The target in this talk was a DUF2789 domain-containing protein from Ketobacter, a small protein whose family name simply means that its function is unknown. The sequence may be one domain of it.

Target sequence: MDSVYYSMCNLFKQLGLPNEPENIDEFIAQHRDLSNGTSIEQAPFWNDSQSQFLKSAIDEDSEWCEAVDQLDARLRY

The binder was an antibody Fv, a VH paired with a VL. Residues are numbered sequentially along each chain as shown, so these are not standard antibody numbers. The starting design had these two chains.

Starting design: VH: EVQLVESGGGLVQPGGSLRLSCAASGFTFSDYKMSWVRQAPGKGLEWVANIREDGSKKYYLDSLKGRFTISRDNAKNSLYLQMNSLRAEDTAVYYCARLDKYLAFAFDPWGQGTLVTVSS VL: DIQMTQSPSSLSASVGDRVTITCRASQGIYATLAWYQQKPGKAPKLLLYAADDLHSGVPSRFSGSGSGTDFTLTISSLQPEDFATYYCQQGSKRPFTFGQGTKVEIK

Co-folded model of the target and the binder:
């Protein structure tokens, strides 16, 4: 079992996004050119609720922060 | 089979202290965040504290901060709750619960609980 | 803090009835909502996680729906073993909070 994919699947569901591994890979491929000067929560493709969730997770060191960090890393390739 | 077994509850006077223990078996304890959740008699559930897998970070219900300390010993597969300066409102059944990242951080499983009664 | 409000607080139903319990969050939590069943003298048992994902070993008569702030637990055909108290719980933001519970009783 790959815990990275389970964490990402749950994060995507929490963000209201299609959350099968294929959906995640497609999302990352579509958005992987995220500028290094843009923090993940400020990316233009989030709606306000998604952005706020991501910001809160980072600011409060939530249980979700590891999954958010993994997503962040993958979006910058 | 996955099990959590709490112990250490009992009758204590206000201002007293108790240390609760939770013995875990049937899973790799060090891979999971753990939690304490309590339930006052006839009341609902209230989250008490969480601890990260390696014990590096601990989080508490604000009203309990400074009085309660969560800790773990991964070599002994054990979770602890040190409760100091106990008050009547701390009377509850205390549950040990595993915070499961594969279940979107739902609590599974729960122990059977240990009763803490704080009264004069 | 995110407050979770369940409705109703109690209900009476017969075996075979369809039972619906609602849970409302005071702010958006998307899908980080769990449902638990608790019988007297017992620990809570996880039924659903992530709003609508059925936990292993839970009968398919239990289902969940909702996202954001409004969530529903449905028991499609109530069985004798389903008379219990049900709690929702949000896991989006600390402090993690539970609804006040819904007691399902025999009519």
């Amino acid at each position: 079992m790959d815990s990275v994919y389970y964490s990402m699947c749950n994060l995507f569901k929490q963000l209201g996004l299609p959350n099968e591994p294929e959906n995640i890979d497609e999302f990352i491929a579509q958005h992987r050119d995220l500028s290094n000067g843009t923090s993940i929560e400020q990316a233009p493709f989030w709606n306000d609720s998604q952005s706020q969730f991501l910001k809160s997770a980072i600011d409060e060191d939530s249980e979700w922060c590891e999954a958010v960090d993994q997503l962040d890393a993958r979006l910058r390739y | 089979e996955v099990q959590l077994v709490e112990s250490g509850g009992g009758l204590v006077q206000p201002g007293g202290s108790l240390r609760l223990s939770c013995a875990a078996s049937g899973f790799t304890f060090s891979d999971y965040k753990m939690s304490w959740v309590r339930q006052a008699p006839g009341k609902g559930l209230e989250w008490v504290a969480n601890i990260r897998e390696d014990g590096s970070k601990k989080y508490y219900l604000d009203s309990l901060k400074g009085r309660f300390t969560i800790s773990r010993d991964n070599a002994k597969n054990s979770l602890y709750l040190q409760m100091n300066s106990l008050r009547a409102e701390d009377t509850a059944v205390y549950y040990c619960a595993r915070l499961d990242k594969y279940l979107a951080f739902a609590f599974d499983p729960w122990g059977q609980g240990t009763l803490v009664t704080v009264s004069s | 803090d995110i407050q979770m409000t369940q409705s109703p607080s109690s209900l009476s139903a017969s075996v075979g009835d369809r039972v619906t319990i609602t849970c409302r969050a005071s702010q958006g939590i998307y899908a980080t909502l769990a449902w638990y069943q608790q019988k007297p003298g017992k620990a809570p048992k996880l039924l659903l996680y992530a709003a609508d994902d059925l936990h292993s070993g839970v009968p398919s008569r239990f289902s969940g729906s909702g996202s954001g702030t409004d969530f529903t637990l449905t028991i499609s055909s109530l069985q004798p073993e389903d008379f219990a108290t049900y709690y929702c719980q949000q896991g989006s933001k600390r402090p993690f909070t539970f609804g006040q519970g819904t007691k399902v009783e025999i009519k």

No binding was measured for anything you will hear about; the structures and the effects alike are computed.

The site lay mostly on helices, with a short loop at D61 and S62. One side of it was strongly acidic: E60, D61, E63 and E66. K13 supplied a positive charge elsewhere, F53 and W64 offered aromatic surface, and Y6, N10 and Q14 added mixed, partly polar ground.

In the starting model, VH faced much of the acidic patch. K33 and R52 formed salt bridges with E66, R52 and K57 with D61, and F105 lay against E63 and W64. VL reached K13 through D52 and D53, E60 through K93, and E63 through R94. Its Y30 and T32 sat near Q14.

Each design carried several replacements at once, always made on the best design so far. That limits what any single replacement can tell us.

We began with VH K33→N in CDR-H1, VL T32→S in CDR-L1 and VL A50→Y in CDR-L2. Predicted outcome: loss of affinity. The starting design stayed the best. K33 had rested on E63 and paired with E66, T32 had hydrogen-bonded to Q14 and touched W64, and A50 had met K13 through its backbone. The new pose was too uncertain to read contacts from. One plausible reason is that asparagine has no charge to offer E66.

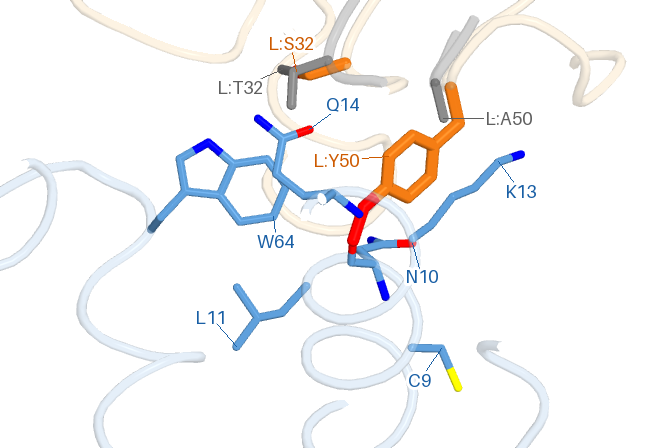
VL A50→Y and T32→S near target residues K13, Q14 and W64, with the old side chains in gray, the new ones in orange and the target in blue. The close-ups each come from a single predicted structure, whose polar contacts are dashed; the description keeps to bonds found in a majority of the models.

Next came VH Y32→D in CDR-H1, VH A104→N in CDR-H3 and VL Y30→F in CDR-L1. Modeling suggested that, with these replacements, the binder lost affinity for the target, so the starting design was kept. Y32 had no steady contact to lose. A104 had sat against N10, while Y30 had covered a stretch from Q14 to G16, plus S49 and Q50, and hydrogen-bonded to N47. Phenylalanine lacks the hydroxyl for that last bond, which may have contributed, but the new pose was not dependable.

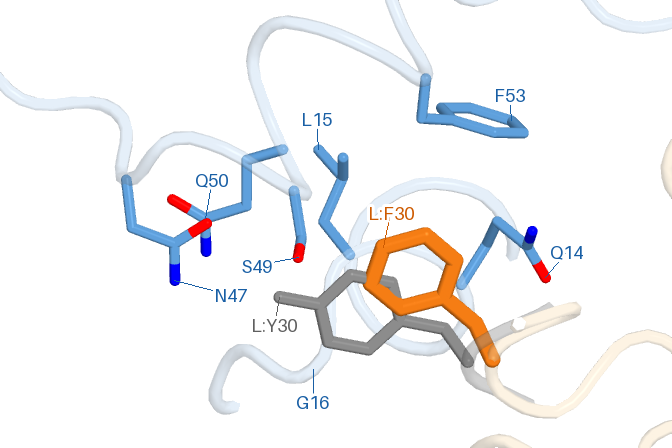
VL Y30→F near target residues Q14, N47, S49 and F53.

The following design combined VH Y102→R and L103→A, both in CDR-H3, with VL T32→V. Following these replacements, the complex with the target was predicted to be much less stable, and the starting design stayed in place. Y102 had lain against S3 and Y6, L103 had only grazed N10, and T32 had bonded to Q14. No trustworthy pose showed what replaced those contacts. Valine cannot hydrogen-bond through its side chain, so part of the link to Q14 was probably lost.

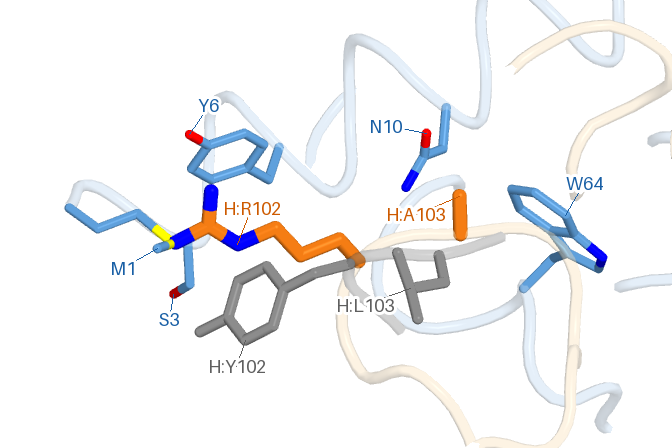
VH Y102→R and L103→A, laid onto the earlier design's pose, near target residues S3, Y6 and N10.

Then we looked at VH F105→P in CDR-H3, with VL Y30→F and T32→V in CDR-L1. Predicted outcome: a large loss of affinity. The starting design remained the best. F105 had been the aromatic contact to E63 and W64, and the two VL residues had covered the Q14 side of the site. Proline has no aromatic ring to set against W64, a likely cost, though the model could not place the new contacts reliably.

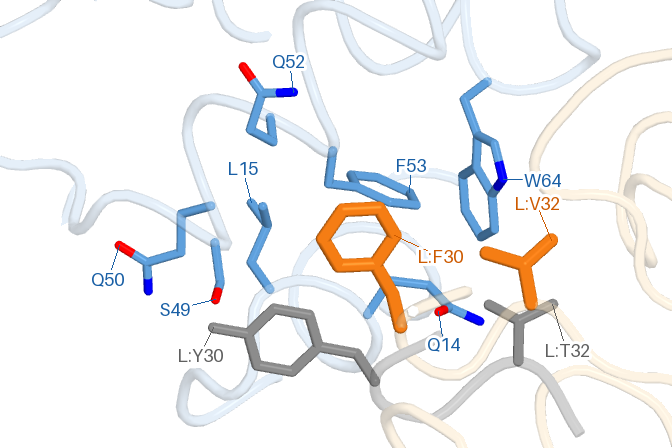
VL Y30→F and T32→V near target residues Q14, S49, F53 and W64.

The next three were VH F105→V, VL D52→L in CDR-L2 and VL R94→K in CDR-L3. Modeling suggested that, upon these changes, the binder lost a great deal of affinity for the target. We stayed with the starting design. D52 had formed a salt bridge with K13; R94 had paired with E63 and hydrogen-bonded to the backbone of E60 and D61. Lysine kept the positive charge at 94, but leucine at 52 gave up the negative charge facing K13, which probably hurt. The pose itself was left unresolved.

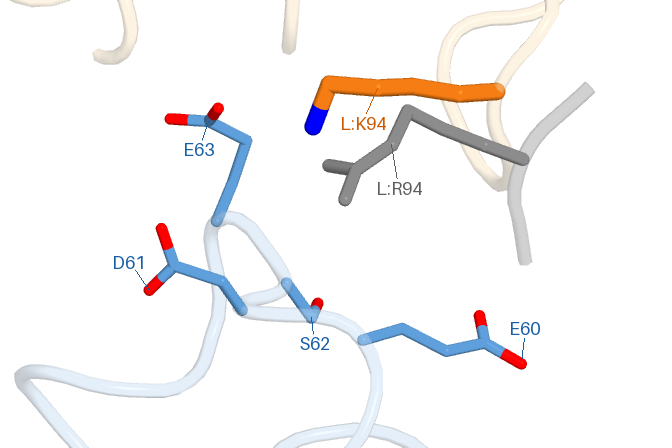
VL R94→K near target residues E60, D61 and E63.

After that came VH Y102→H, VL Y30→S and VL D53→P, the last in CDR-L2. Following these replacements, the complex with the target was predicted to be far less stable, and the starting design held its place. Y102 had touched S3 and Y6, Y30 had made its broad contact around Q14 and S49, and D53 had paired with K13. Proline is uncharged, so that salt bridge could not have survived at 53. The remaining contacts could not be read with confidence.

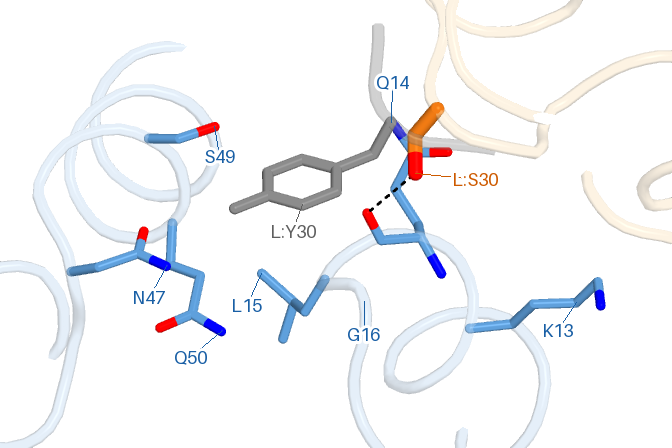
VL Y30→S near target residues Q14, N47, S49 and Q50.

We then took VH Y59→L in CDR-H2, VH F105→E and VL Y30→I. Predicted outcome: loss of affinity. The starting design was retained. Y59 had hydrogen-bonded to D61, both to its side chain and to its backbone, and F105 had lain against E63 and W64. Glutamate at 105 would have brought a negative charge towards E63, an expected source of repulsion. Again, the model gave no firm picture of the new interface.

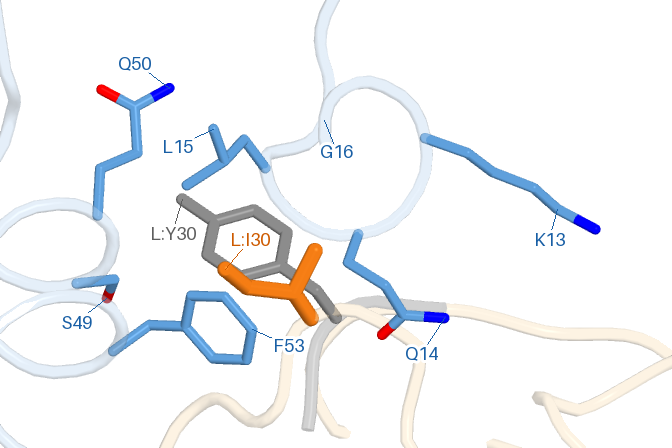
VL Y30→I near target residues Q14, S49, Q50 and F53.

The next design brought together VH K33→R, VL Y30→F and VL S92→F, the last in CDR-L3. Modeling suggested that, upon these replacements, the binder gained affinity for the target, and all three were carried forward as the best design so far. R33 still touched E63 but now formed salt bridges with both E63 and E66, and its side chain bonded to the backbone of E63. F30 gave up much of Y30's wide contact and settled on S49 and F53. F92, where serine had made only light contact, rested on F53 and S56. Some contacts disappeared, including the T32 side-chain bond to Q14. The added aromatic surface near F53 may have helped, alongside the stronger charge pairing, but the gain belongs to the set. Y30→F had already appeared twice in designs that lost.

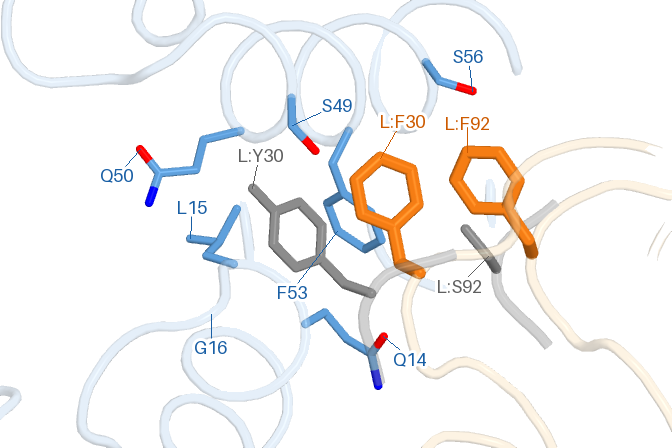
VL Y30→F and S92→F near target residues Q14, S49, F53 and S56.

On that new background, we tried VH R33→K, VL F30→G and VL T32→V. Following these replacements, the complex with the target was predicted to be much less stable, so the best design so far was unchanged. R33 had held E63 and E66, F30 had rested on S49 and F53, and T32 had bonded to Q14 through its backbone while touching W64. Glycine has no side chain to cover F53, a probable loss. The model did not settle on a pose.

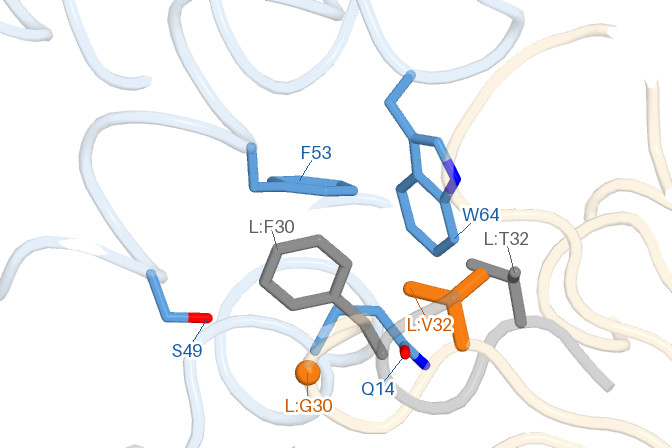
VL T32→V and F30→G near target residues Q14, S49, F53 and W64.

Then came VH R33→F, VH K101→R in CDR-H3 and VL Y49→W in the framework. Predicted outcome: no clear change in affinity. None of the three was carried forward. F33 still lay against E63 but lost the salt bridges to E63 and E66. R101 kept its backbone bond to N10 and gained a salt bridge with E66, while position 49 touched N10 only lightly before and after. The new charge pair at 101 may have offset some of what was lost at 33.

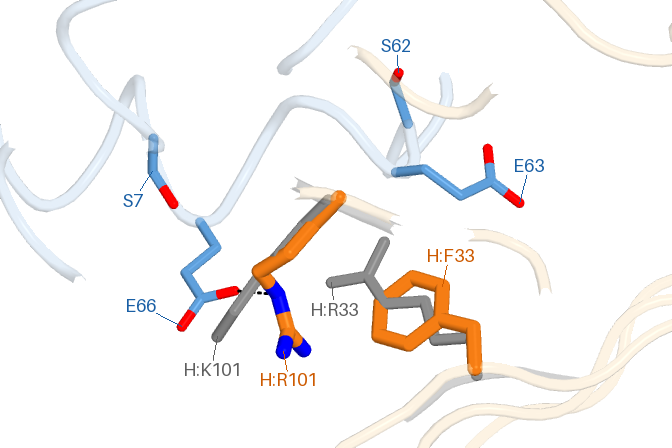
VH R33→F and K101→R near target residues S7, E63 and E66.

The next design carried VH Y102→L, VL A31→I and VL T32→N. Modeling suggested that, with these in place, the binder lost affinity for the target, and the best design so far stood. L102 kept Y6 but lost S3. I31 touched K13 and Q14 but no longer made its backbone bond to Q14. N32 gained hydrogen bonds to Q14 and W64 at the expense of its own backbone bond, and A50 lost its backbone bond to K13. The lost backbone bonds perhaps outweighed the new contacts.

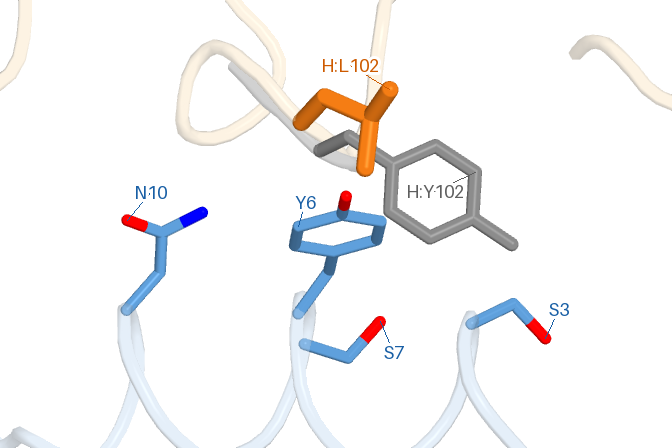
VH Y102→L near target residues S3, Y6 and N10.

We moved on to VH Y32→D, VH E53→Q in CDR-H2 and VH Y102→R. Following these replacements, the complex with the target was predicted to be more stable, and all three joined the best design so far. Position 32 still made no steady contact. E53 had placed a negative charge near E66, and neutral glutamine probably eased that repulsion. R102 kept Y6, lost S3 and made a backbone bond to N10. Nearby, K101 gained a salt bridge with E66 and contact with S7. No replacement was isolated, and both Y32→D and Y102→R had sat in losing designs earlier, in other company.

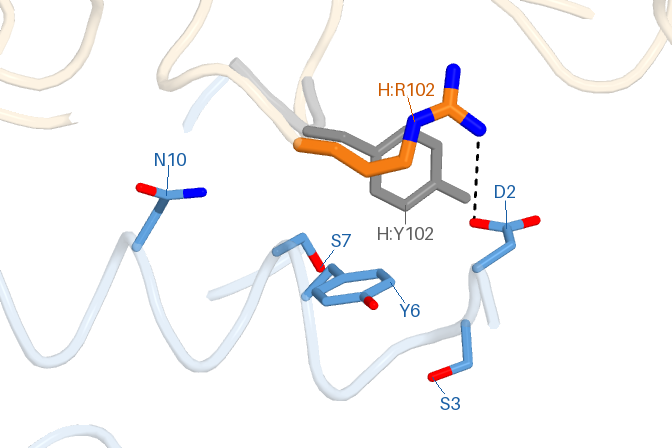
VH Y102→R near target residues S3, Y6 and N10.

With that design as the base, the next replacements were VH R52→M in CDR-H2, VH R102→N and VL A31→S. Predicted outcome: loss of affinity. The best design so far stayed put. R52, by then paired with E63, became a methionine that only brushed it. N102 kept the contacts to Y6 and N10, and S31 kept its backbone bond to Q14. The missing salt bridge at 52 is the clearest candidate, since uncharged methionine cannot form one, though R33 also lost some contact with E63.

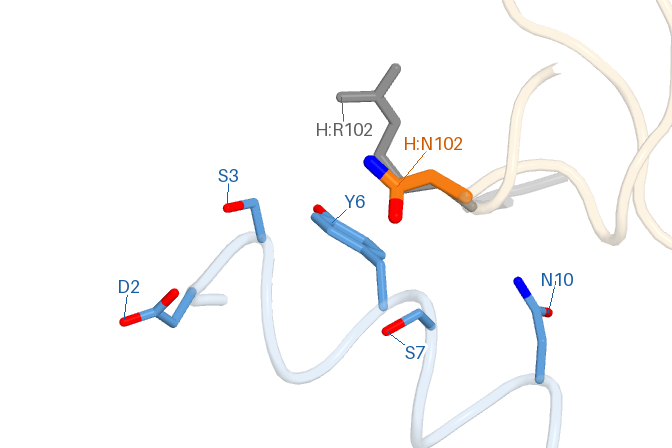
VH R102→N near target residues S3, Y6 and N10.

Then we had VH F105→Y, VL T32→Q and VL F92→L. Modeling suggested that, upon these replacements, the binder lost much of its affinity for the target, and the best design so far was kept. F105 had lain against E63 and W64, T32 against Q14 and W64, and F92 against F53. Leucine is greasy but not aromatic, so it may have suited F53 less well. Without a reliable pose, that remains a guess.

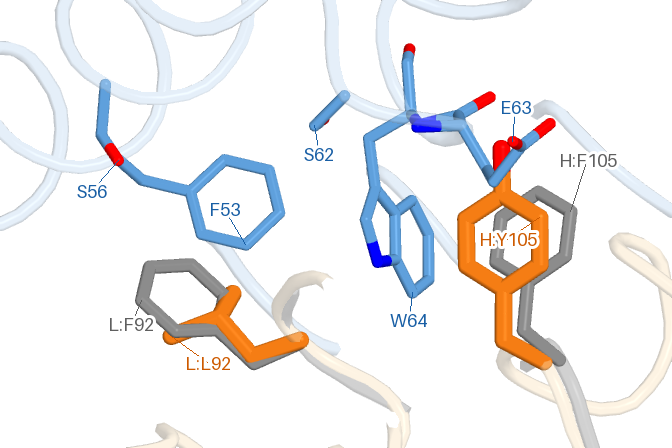
VH F105→Y and VL F92→L, laid onto the earlier design's pose, near target residues F53, E63 and W64.

The next set was VH R52→L and K57→F, both in CDR-H2, with VL F30→E. Following these replacements, the complex with the target was predicted to be far less stable, and the best design so far did not change. R52 had paired with E63, K57 with D61, and F30 had rested on F53. Two positive charges facing acidic residues were removed together, a likely reason for the drop. The new arrangement could not be modelled with confidence.

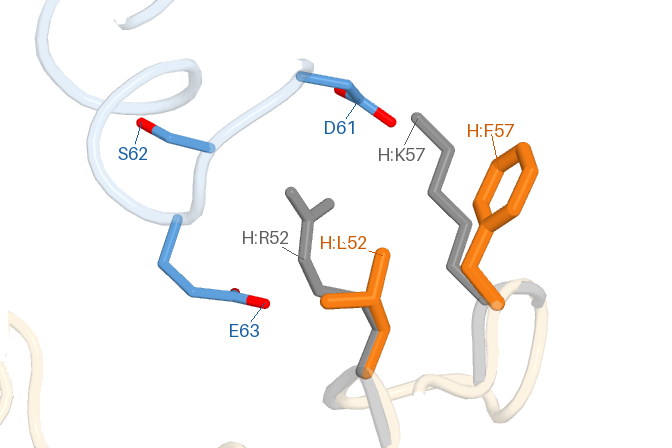
VH R52→L and K57→F, laid onto the earlier design's pose, near target residues D61 and E63.

After that we had VH F105→Y, VL A31→K and VL R94→Y. Predicted outcome: a large loss of affinity. The best design so far was retained. Here the pose was readable. Y105 kept E63 and W64 and even added a hydrogen bond to the backbone of E63. K31 kept its backbone bond to Q14 but sat against K13, while Y94 held E63 by a hydrogen bond alone, without the salt bridge or the bonds to E60 and D61. Losing the positive charge at 94 probably mattered, even though R52 gained contacts with D61.

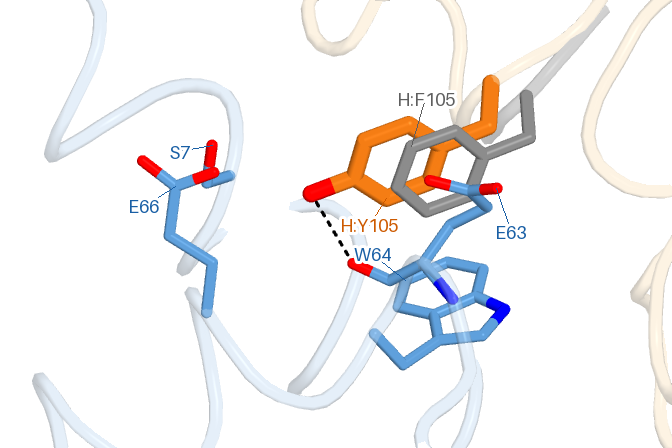
VH F105→Y near target residues E63, W64 and E66.

The next design had VH R33→Y, L99→I and A104→P, the last two in CDR-H3. Modeling suggested that, with these replacements, the binder lost a great deal of affinity for the target, so the best design so far was left alone. Y33 still touched E63 but lost both salt bridges. I99 made no steady contact, and P104 reached E63 as well as W64. K101 lost E66, and F105 lost E63. Fewer charge pairs with the acidic patch probably outweighed new hydrogen bonds from Q53 to E66 and from Y59 to the backbone of D61.

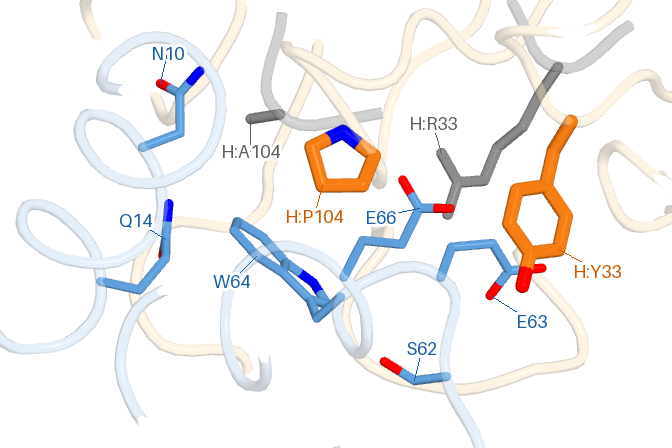
VH R33→Y and A104→P near target residues E63, W64 and E66.

Then came VH Y59→W in CDR-H2, with VL G91→R and K93→I in CDR-L3. Following these replacements, the complex with the target was predicted to be less stable, and the best design so far was not replaced. W59 rested on D61 but lost its hydrogen bond. R91 gained a salt bridge with E63 and lost its backbone bond to W64, while I93 lost the salt bridge with E60. R33 and K101 also lost charge pairs, with E63 and E66. The net loss of such pairs is a reasonable explanation.

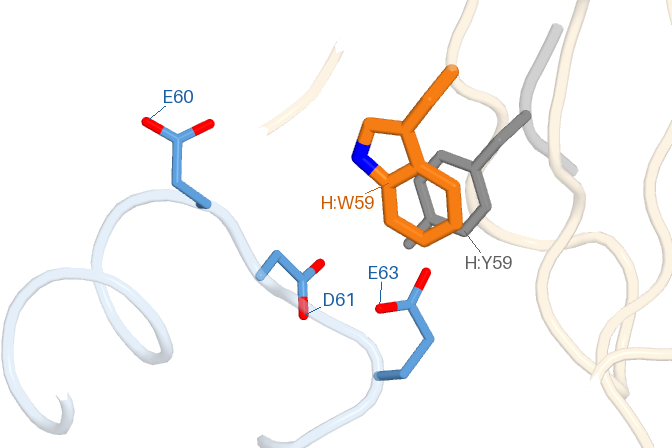
VH Y59→W near target residues E60, D61 and E63.

That left the design with VH Y32→D, K33→R, E53→Q and Y102→R, and VL Y30→F and S92→F, as the overall best. It was predicted to bind far better than the start, with moderate confidence in its interface.

Final design: VH: EVQLVESGGGLVQPGGSLRLSCAASGFTFSDDRMSWVRQAPGKGLEWVANIRQDGSKKYYLDSLKGRFTISRDNAKNSLYLQMNSLRAEDTAVYYCARLDKRLAFAFDPWGQGTLVTVSS VL: DIQMTQSPSSLSASVGDRVTITCRASQGIFATLAWYQQKPGKAPKLLLYAADDLHSGVPSRFSGSGSGTDFTLTISSLQPEDFATYYCQQGFKRPFTFGQGTKVEIK

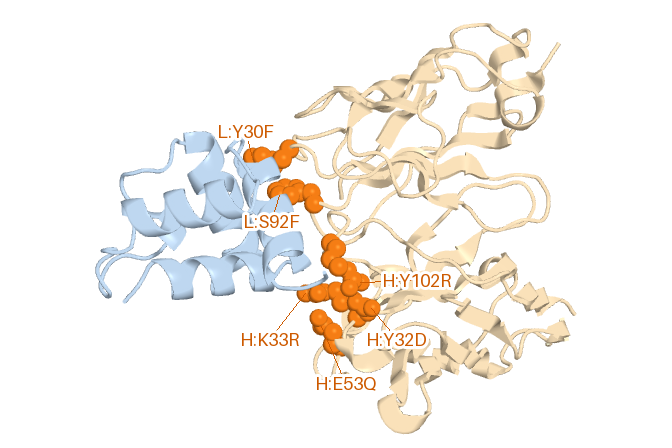
The whole final complex, with the target in pale blue, the binder in pale orange and the side chains that differ from the start as orange spheres.

So what did the predictions favor against this target? First, positive charge facing the acidic patch. In VH, that meant R33, R52, K57 and K101; in VL, K93 and R94. Uncharged replacements at 52, 57 and 93 appeared only in losing designs, as did both replacements at R94, including lysine. Position 33 was less strict: phenylalanine there came out about level when K101→R came with it. Negative charge near E63 or E66 looked best avoided.

Second, the reverse near K13: the predictions favored keeping D52 and D53 in VL, and small A31 and A50 beside them.

Third, aromatic side chains near F53 and W64. F105 in VH was never replaced without a predicted loss, not even by tyrosine. F30 and F92 in VL came with a gain, while glycine or glutamate at 30, and leucine at 92, came with large losses.

Fourth, the smaller polar contacts. T32 in VL, beside Q14 and W64, was the safest choice among those tried, and Y59 in VH, bonded to D61, was better left alone. At VH 102, arginine was in the best design but also in a poor one, so its value depended on context or companions.

Nearly all of this came from replacements made in threes, so treat each position as a strong hint rather than a proof.